Student: The target is the tail assembly chaperone from Korravirus: MPKLTKHRIVATVVENADPKDLGYITGQLIAANMTMVMGVPRAAVIANFKKTAEQEEAKLAADSDR

The starting antibody Fv, numbered sequentially along each chain, is: VH: EVKLVESGGGLGQPGGSLRLSCATSGFTSSNYFANWARQPPGKALEWLGFILNLNNVETTEYSASVKGRFTISRDNSQGILYLQMNTLRAEDSATYYCARRESPEQDYWGQGTSVTVSS VL: DVLMTQTPLSLPVSLGDQASISCRFSQSLQYDDENIWLEWYLQKSGQSPKLLIYKVSNRASGVPDRFSGSGSGTDFTLKISRVEAEDLGVYYCFQSTELPLTFGGGTKLEIK

Modelled complex:
């Protein structure tokens, strides 16, 4: 599984994110880092973000049926 | 100040249920990471599971020894953590602790609540 | 699963001795050398565990400097330079790098 370097990751975010979401994305990355600094396993933080994304996707799907 | 107080321990029966509470006070963050652990008399500490709240999304993880039988939850309005213990077994007899961390250099543990499961 | 072994199970000492407790793993716990979530706790008789060391080598709030942690890879050590009476009890290593989170089997520090 290829691993992106840190600057490539940042470039990918800036290229693909809606500019009005960059503040939210930045806040999420800060929250993730602060959580891991307290000793929460990285896998748990990843699982939490995946669940958050699944909930967002479900909400968007429900809204598009209108 | 920051405090955690466990309650709800006592005598349980095999196959029965108990619910433990962990009252938390003095914490100000809506994000939280809290663990349950137990210690049978004279034995080592055992991690049971955690609850992680990040951005109003809760996730839980459990040790293999309790997965499917125990459930961790939180009452967001009161800040109370719960451990629901179903299908109790004799080996579940232990002192149960809740623990929460506010910073890397400081954690908080309750005093523990004792559970005895006998036939 | 990563196997975790804490030694010794019992460590008899005289007051003033140096003590050393080991925590070893069947494979490395880390993504890199700087992000190892390994902690040490002391549980005195009748009390809850208390954090001594976090992230391998950092002393928790209020912990005297006679306690030191070290290690990397698979081998981690807690040292007490001069044992005092208040240091007696059971020591646990704990890792939160990988799921499941695990405690070591404990080391009882006790008087000879």
């Amino acid at each position: 599984m290829p691993k992106l370097t840190k600057h490539r990751i940042v470039a990918t975010v800036v290229e693909n994110a809606d500019p009005k979401d960059l503040g939210y994305i930045t806040g999420q990355l800060i929250a993730a880092n602060m959580t891991m600094v307290m000793g929460v396993p990285r896998a748990a933080v990843i699982a939490n973000f995946k669940k958050t994304a699944e909930q967002e996707e479900a909400k968007l799907a429900a809204d598009s049926d209108r | 100040e920051v405090k955690l107080v466990e309650s709800g321990g006592g005598l349980g029966q095999p196959g029965g249920s108990l619910r433990l509470s962990c009252a938390t006070s003095g914490f100000t963050s809506s994000n939280y990471f809290a663990n349950w652990a137990r210690q049978p008399p004279g034995k080592a500490l055992e991690w049971l599971g955690f609850i992680l709240n990040l951005n109003n999304v809760e996730t839980t993880e459990y040790s293999a020894s309790v997965k499917g039988r125990f459930t961790i939850s939180r009452d967001n309005s009161q800040g109370i953590l719960y451990l629901q213990m179903n299908t109790l077994r004799a080996e579940d007899s232990a002192t149960y602790y809740c623990a929460r961390r506010e910073s890397p250099e400081q954690d908080y543990w309750g005093q523990g609540t004792s559970v005895t499961v006998s036939s | 699963d990563v196997l975790m072994t804490q030694t010794p199970l019992s460590l008899p000492v005289s007051l003033g001795d140096q003590a050393s407790i080991s925590c070893r793993f069947s494979q490395s716990l880390q993504y890199d050398d700087e992000n190892i979530w390994l902690e040490w706790y002391l549980q005195k008789s009748g009390q809850s565990p208390k954090l001594l060391i976090y992230k391998v080598s950092n002393r928790a709030s209020g912990v005297p400097d006679r306690f030191s942690g070290s290690g990397s890879g698979t081998d981690f050590t807690l040292k007490i330079s001069r044992v005092e009476a208040e240091d007696l009890g059971v020591y646990y290593c704990f890792q939160s790098t990988e799921l499941p989170l695990t405690f070591g089997g404990g080391t009882k520090l006790e008087i000879k």

Tutor: All structures and shifts in binding here are computed predictions, unconfirmed by measurement.

Student: What do VH F33Y, VH P104D and VL W37Y do?

Tutor: On the target, VH F33 touches V40, VH P104 touches V37, and VL W37 covers V37 to G39. The variant is predicted to bind more weakly. The pose shifts, VL Y37 moves to target P41 and R42, and VL S96 loses its hydrogen bond to target G39. Aspartate may suit the hydrophobic patch poorly.

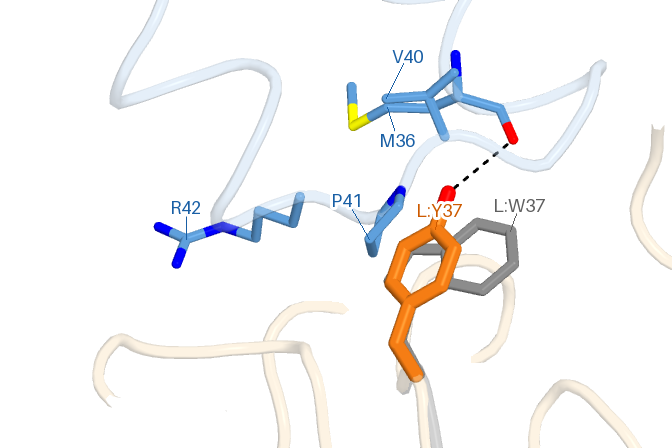
VL W37Y, old side chain gray and new orange, with target M36, V40, P41 and R42 in blue. Throughout, dashed lines are the polar contacts of just the one model drawn; the text follows the consensus of the predictions, so the two can differ.

Student: And VH L52S, VH N55H and VL W37S?

Tutor: VH L52 rests on target V40 and A44, VH N55 hydrogen-bonds to target Q28, and VL W37 covers target V37 to G39. Predicted binding is much weaker. No reliable pose emerges, though the serines plausibly remove hydrophobic contact.

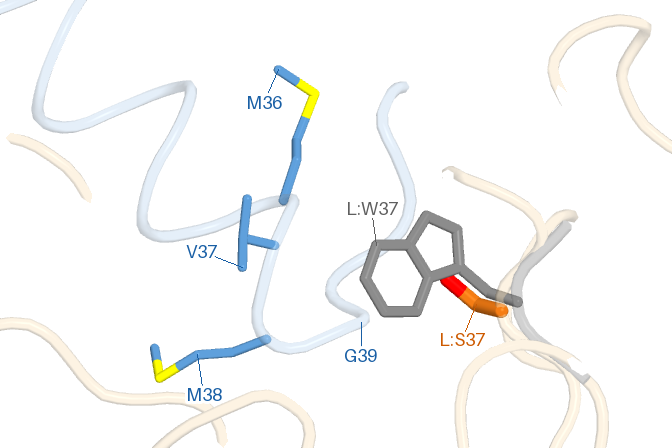
VL W37S, laid onto the earlier pose, with target M36 to G39.

Student: What about VH L52G, VL Y31F and VL W37R?

Tutor: This replaces the same leucine and tryptophan, plus VL Y31, which meets target R42. The variant is predicted to bind much more weakly, again without a trustworthy pose. Losing those two hydrophobic side chains may be the shared problem.

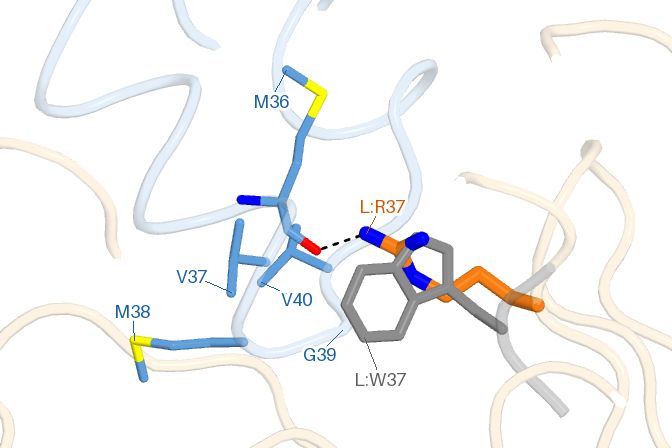
VL W37R with target M36 to V40.

Student: How about VH Y32F, VH F33M and VL W37I?

Tutor: VH Y32 has no stable contact, VH F33 touches target V40, and VL W37 spans target V37 to G39. This variant is predicted to bind more tightly and becomes the incumbent. VH M33 keeps target V40, VL I37 keeps target G39, and VH F32 grazes target M38. Slimmer hydrophobic side chains may fit better, but no edit is isolated.

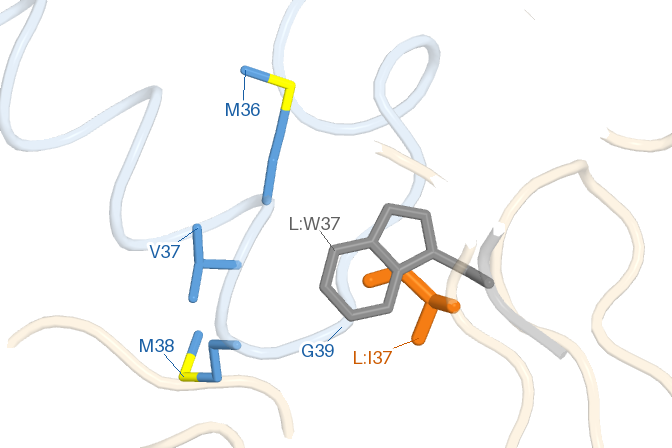
VL W37I with target M36 to G39.

Student: What follows from VH M33Y, VH P104D and VL L99S?

Tutor: On the target, VH M33 meets V40, VH P104 meets V37 and M38, and VL L99 meets P41. Much weaker binding is predicted. VH Y33 adds target P41, but VH D104 only skims the surface and VL S99 disengages, so lost nonpolar contact probably outweighs the gain.

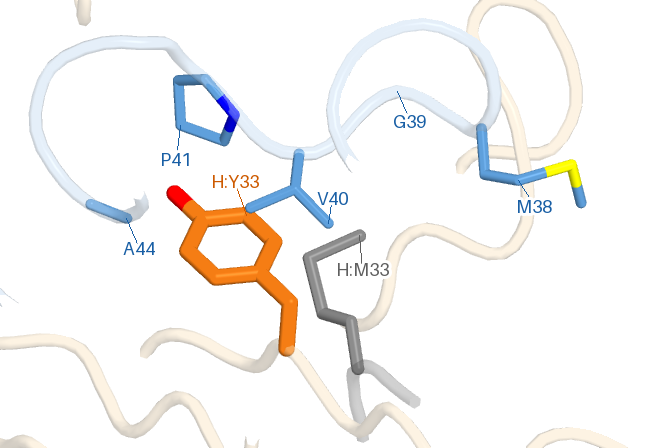
VH M33Y with target M38 to P41 and A44.

Student: And VH L54Q, VH R101I and VL I37V?

Tutor: VH L54 lies against target N48 and F49, VH R101 against target M38, and VL I37 against target G39. The variant is predicted to bind far more weakly. VH Q54 hydrogen-bonds to target T35, but the pose shifts and both VL V37 and VL S96 lose target G39. A looser hold on that loop may be responsible.

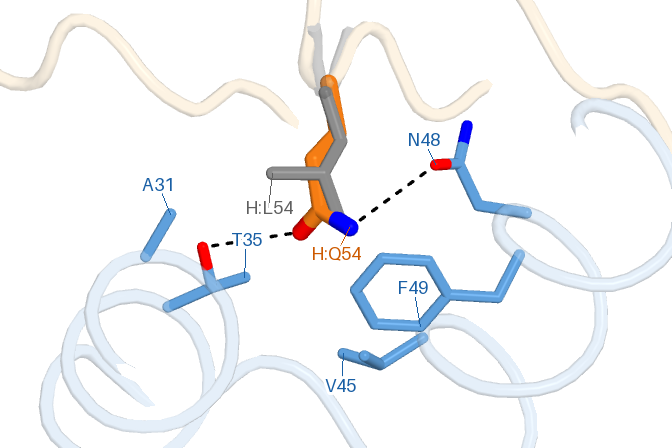
VH L54Q with target A31, T35, N48 and F49.

Student: What of VH L54Y, VL I37R and VL L101F?

Tutor: On the target, VH L54 touches N48 and F49, VL I37 touches G39, and VL L101 touches P41. Predicted binding is weaker. All three replacements gain contacts, yet the pose moves, separating VH F50 from target P41 and VH R101 from target M38. The extra bulk may displace useful packing.

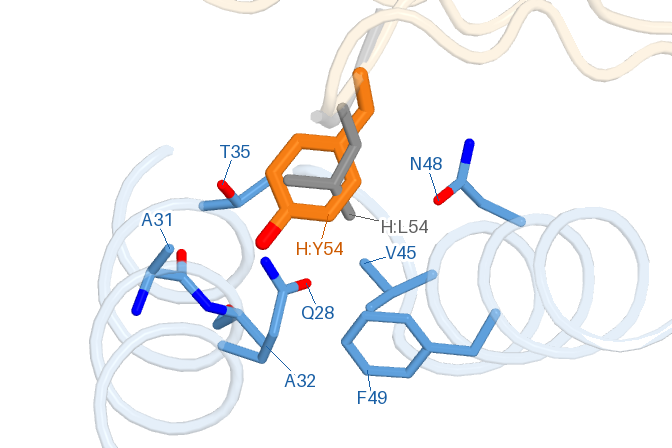
VH L54Y with target A31, A32, T35, N48 and F49.

Student: How do VH R101I, VL T97D and VL L99R fare?

Tutor: VH R101 contacts target M38, VL T97 brushes target P41 and R42, and VL L99 sits on that proline. The variant is predicted to bind much more weakly. In a shifted pose, VH I101 loses contact and VL R99 lands near target K50, where like charges probably repel.

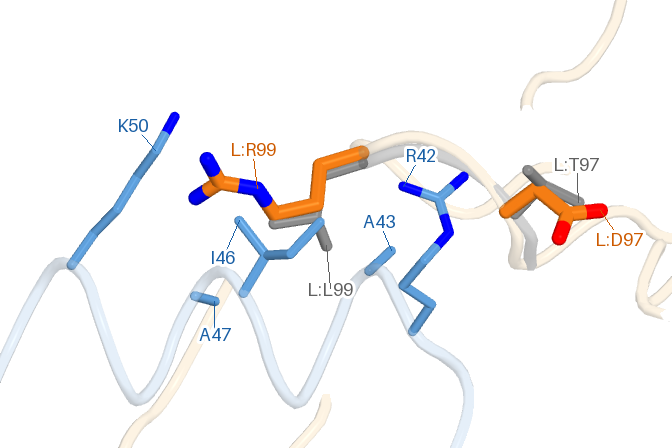
VL L99R and VL T97D with target R42, A43, A47 and K50.

Student: What about VH L52Y, VH N56G and VL E34G?

Tutor: VH L52 touches target V40 and N48, while the other two make no lasting contact. This variant is predicted to bind more tightly and takes over as the incumbent. VH Y52 hydrogen-bonds to target T35 and lies against target V40, A44, V45 and N48, while VH L54 gains target A31 and A32. Bridging two helices is a plausible reason, though the glycines could contribute.

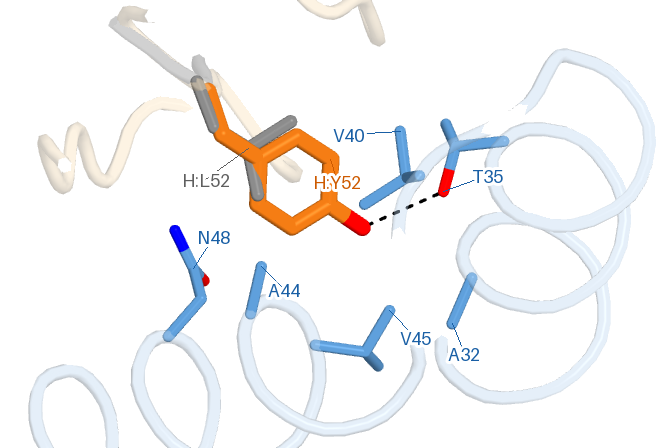
VH L52Y with target T35, V40, A44, V45 and N48.

Student: And VH Y52Q, VH N55H and VL L99D?

Tutor: VH Y52 makes that bridge, VH N55 bonds to target Q28, and VL L99 covers target P41 and A43. The prediction is much weaker binding. Without a dependable pose, lost hydrophobic packing is only a guess.

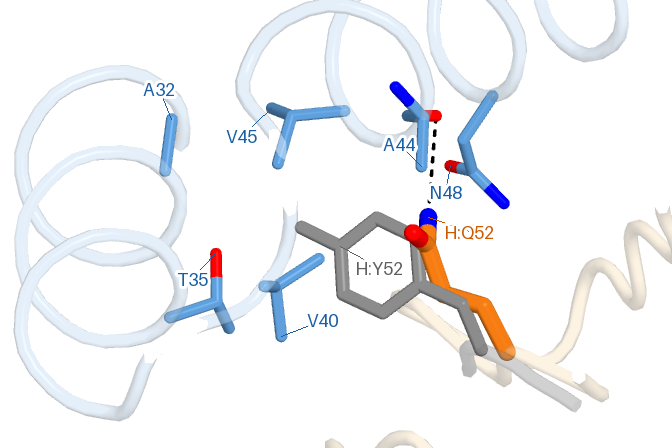
VH Y52Q with target T35, V40, A44, V45 and N48.

Student: What happens with VH N31I, VL I37N and VL L99S?

Tutor: On the target, VH N31 grazes A31, T35 and M38, VL I37 meets G39, and VL L99 meets P41 and A43. The variant is predicted to bind far more weakly. VH I31 reaches target A31 and VL N37 bonds to the target backbone, but VL S99 hardly makes contact. VH E58 and VH T59 also lose hydrogen bonds, which may add to the cost.

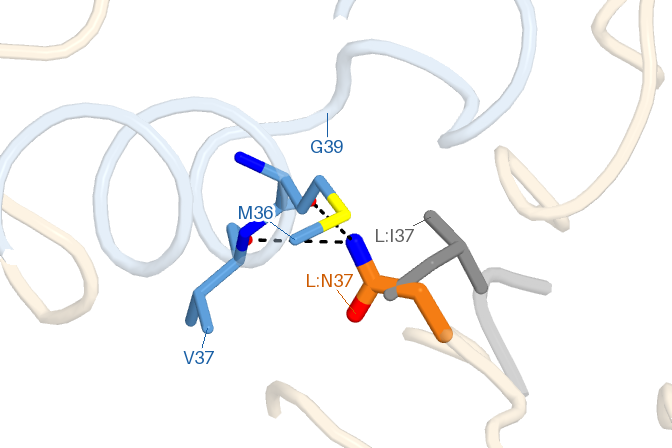
VL I37N with target M36, V37 and G39.

Student: How about VH L54I, VH E58Y and VH T59R?

Tutor: VH L54 touches target A31, A32, N48 and F49, the VH E58 backbone bonds to target K51, and VH T59 bonds to target N48. Binding is predicted to be much weaker. VH R59 adds a bond to target T52, but VH Y58 disengages and VH Y52 loses its bond to target T35, suggesting a disturbed fit along this binder loop.

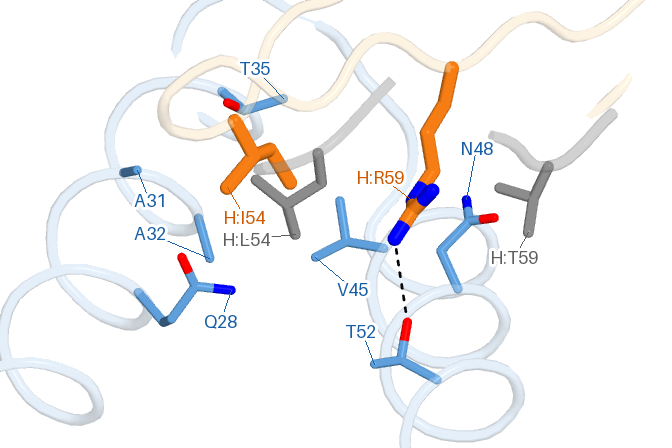
VH L54I and VH T59R with target A31, T35, N48 and T52.

Student: And VH L54Y, VL T97V and VL L99A?

Tutor: VH L54 has those same partners, VL T97 skims target P41 and R42, and VL L99 covers target P41 and A43. This variant is predicted to bind much more weakly. VH Y54 bonds to target Q28, but VH Y52, VH E58 and VH T59 each lose a hydrogen bond, and VL A99 scarcely reaches target P41. The ring may unsettle its neighbours, and alanine looks too short.

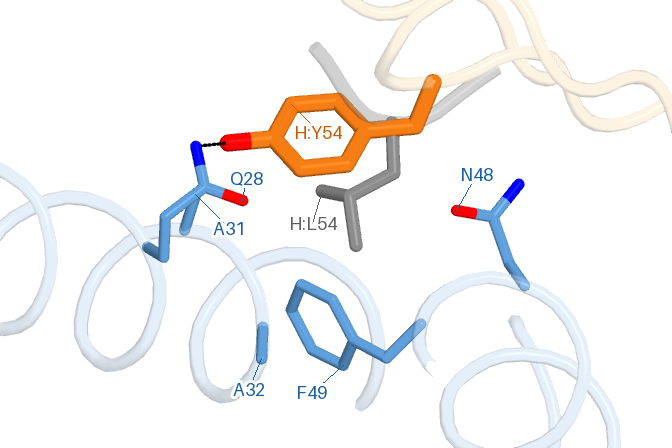
VH L54Y with target Q28, A31, N48 and F49.

Student: What do VH V57L, VH E58I and VL Y31W do?

Tutor: VH V57 lies on target N48, K51 and T52, the VH E58 backbone bonds to that lysine, and VL Y31 now lacks a steady partner. Far weaker binding is predicted. VH L57 keeps its contacts, VL W31 gains none, and VH I58 only brushes the target. Losing the bond and a negative charge near the lysine may matter, but the contacts hardly explain so large a drop.

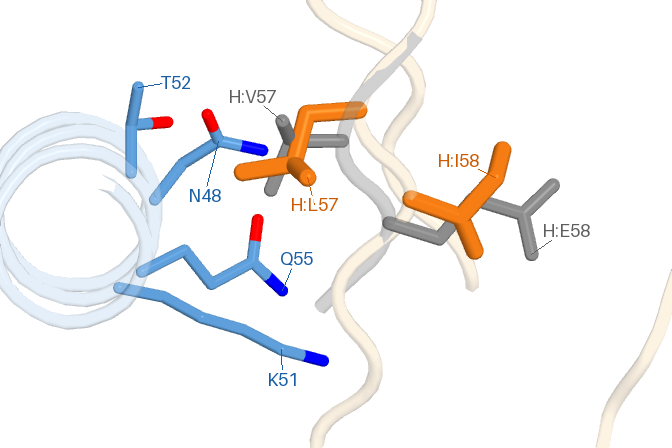
VH V57L and VH E58I with target N48, K51, T52 and Q55.

Student: What of VH N31D, VH M33Q and VH V57L?

Tutor: On the target, VH N31 grazes A31, T35 and M38, VH M33 meets V40, and VH V57 meets N48, K51 and T52. The variant is predicted to bind much more weakly. VH D31 loses contact, VH Q33 stays on target V40, VH L57 keeps only target K51, and VH Y52 loses its bond to target T35. Leucine may fit poorly, though it is never tried alone.

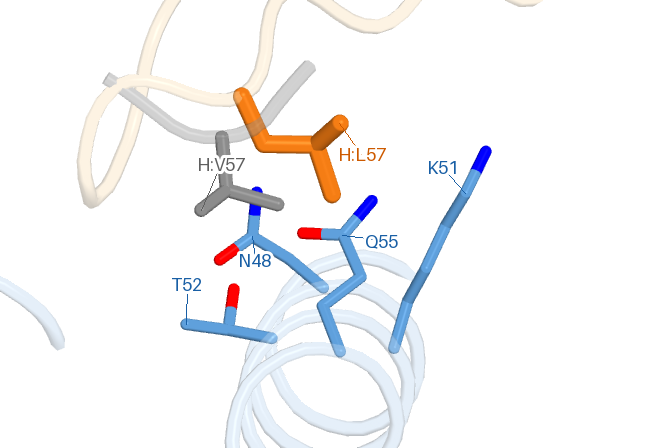
VH V57L with target N48, K51, T52 and Q55.

Student: Which design is best overall?

Tutor: The incumbent, carrying VH Y32F, F33M, L52Y and N56G with VL E34G and W37I, is predicted to bind much more tightly than the start: VH: EVKLVESGGGLGQPGGSLRLSCATSGFTSSNFMANWARQPPGKALEWLGFIYNLNGVETTEYSASVKGRFTISRDNSQGILYLQMNTLRAEDSATYYCARRESPEQDYWGQGTSVTVSS VL: DVLMTQTPLSLPVSLGDQASISCRFSQSLQYDDGNIILEWYLQKSGQSPKLLIYKVSNRASGVPDRFSGSGSGTDFTLKISRVEAEDLGVYYCFQSTELPLTFGGGTKLEIK

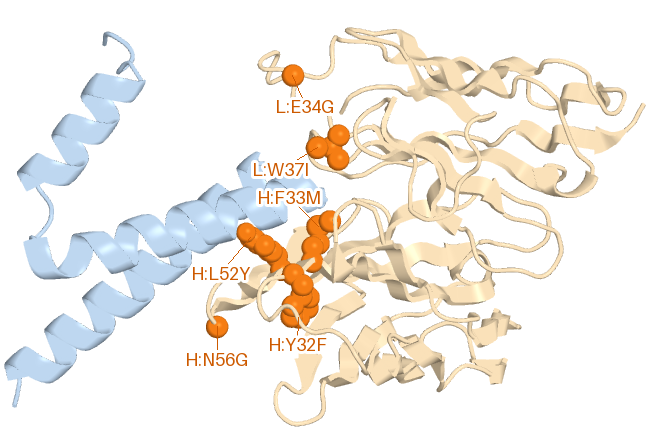
The final complex, target pale blue and binder pale orange, with changed side chains as orange spheres.

Student: What does this target want from a binder?

Tutor: Around target V37 to P41, the predictions favor hydrophobic cover from VH M33, F50 and P104 and VL I37, L99 and L101. VH R101 rests on target M38, and VL S96 bonds to the backbone of target G39.

Along the helices, they favor tyrosine at VH 52, whose ring packs while it bonds to target T35, and compact aliphatic side chains at VH 54 and 57. Hydrogen bonds from VH N55, VH T59 and the backbone of VH V57 and E58 hold target Q28, N48 and K51.

They disfavor small or charged residues at VL 99, aspartate at VH 104, isoleucine at VH 101, tyrosine at VH 33 or 54, and new contacts that displace established ones. Since the edits always come in groups, each preference remains an inference.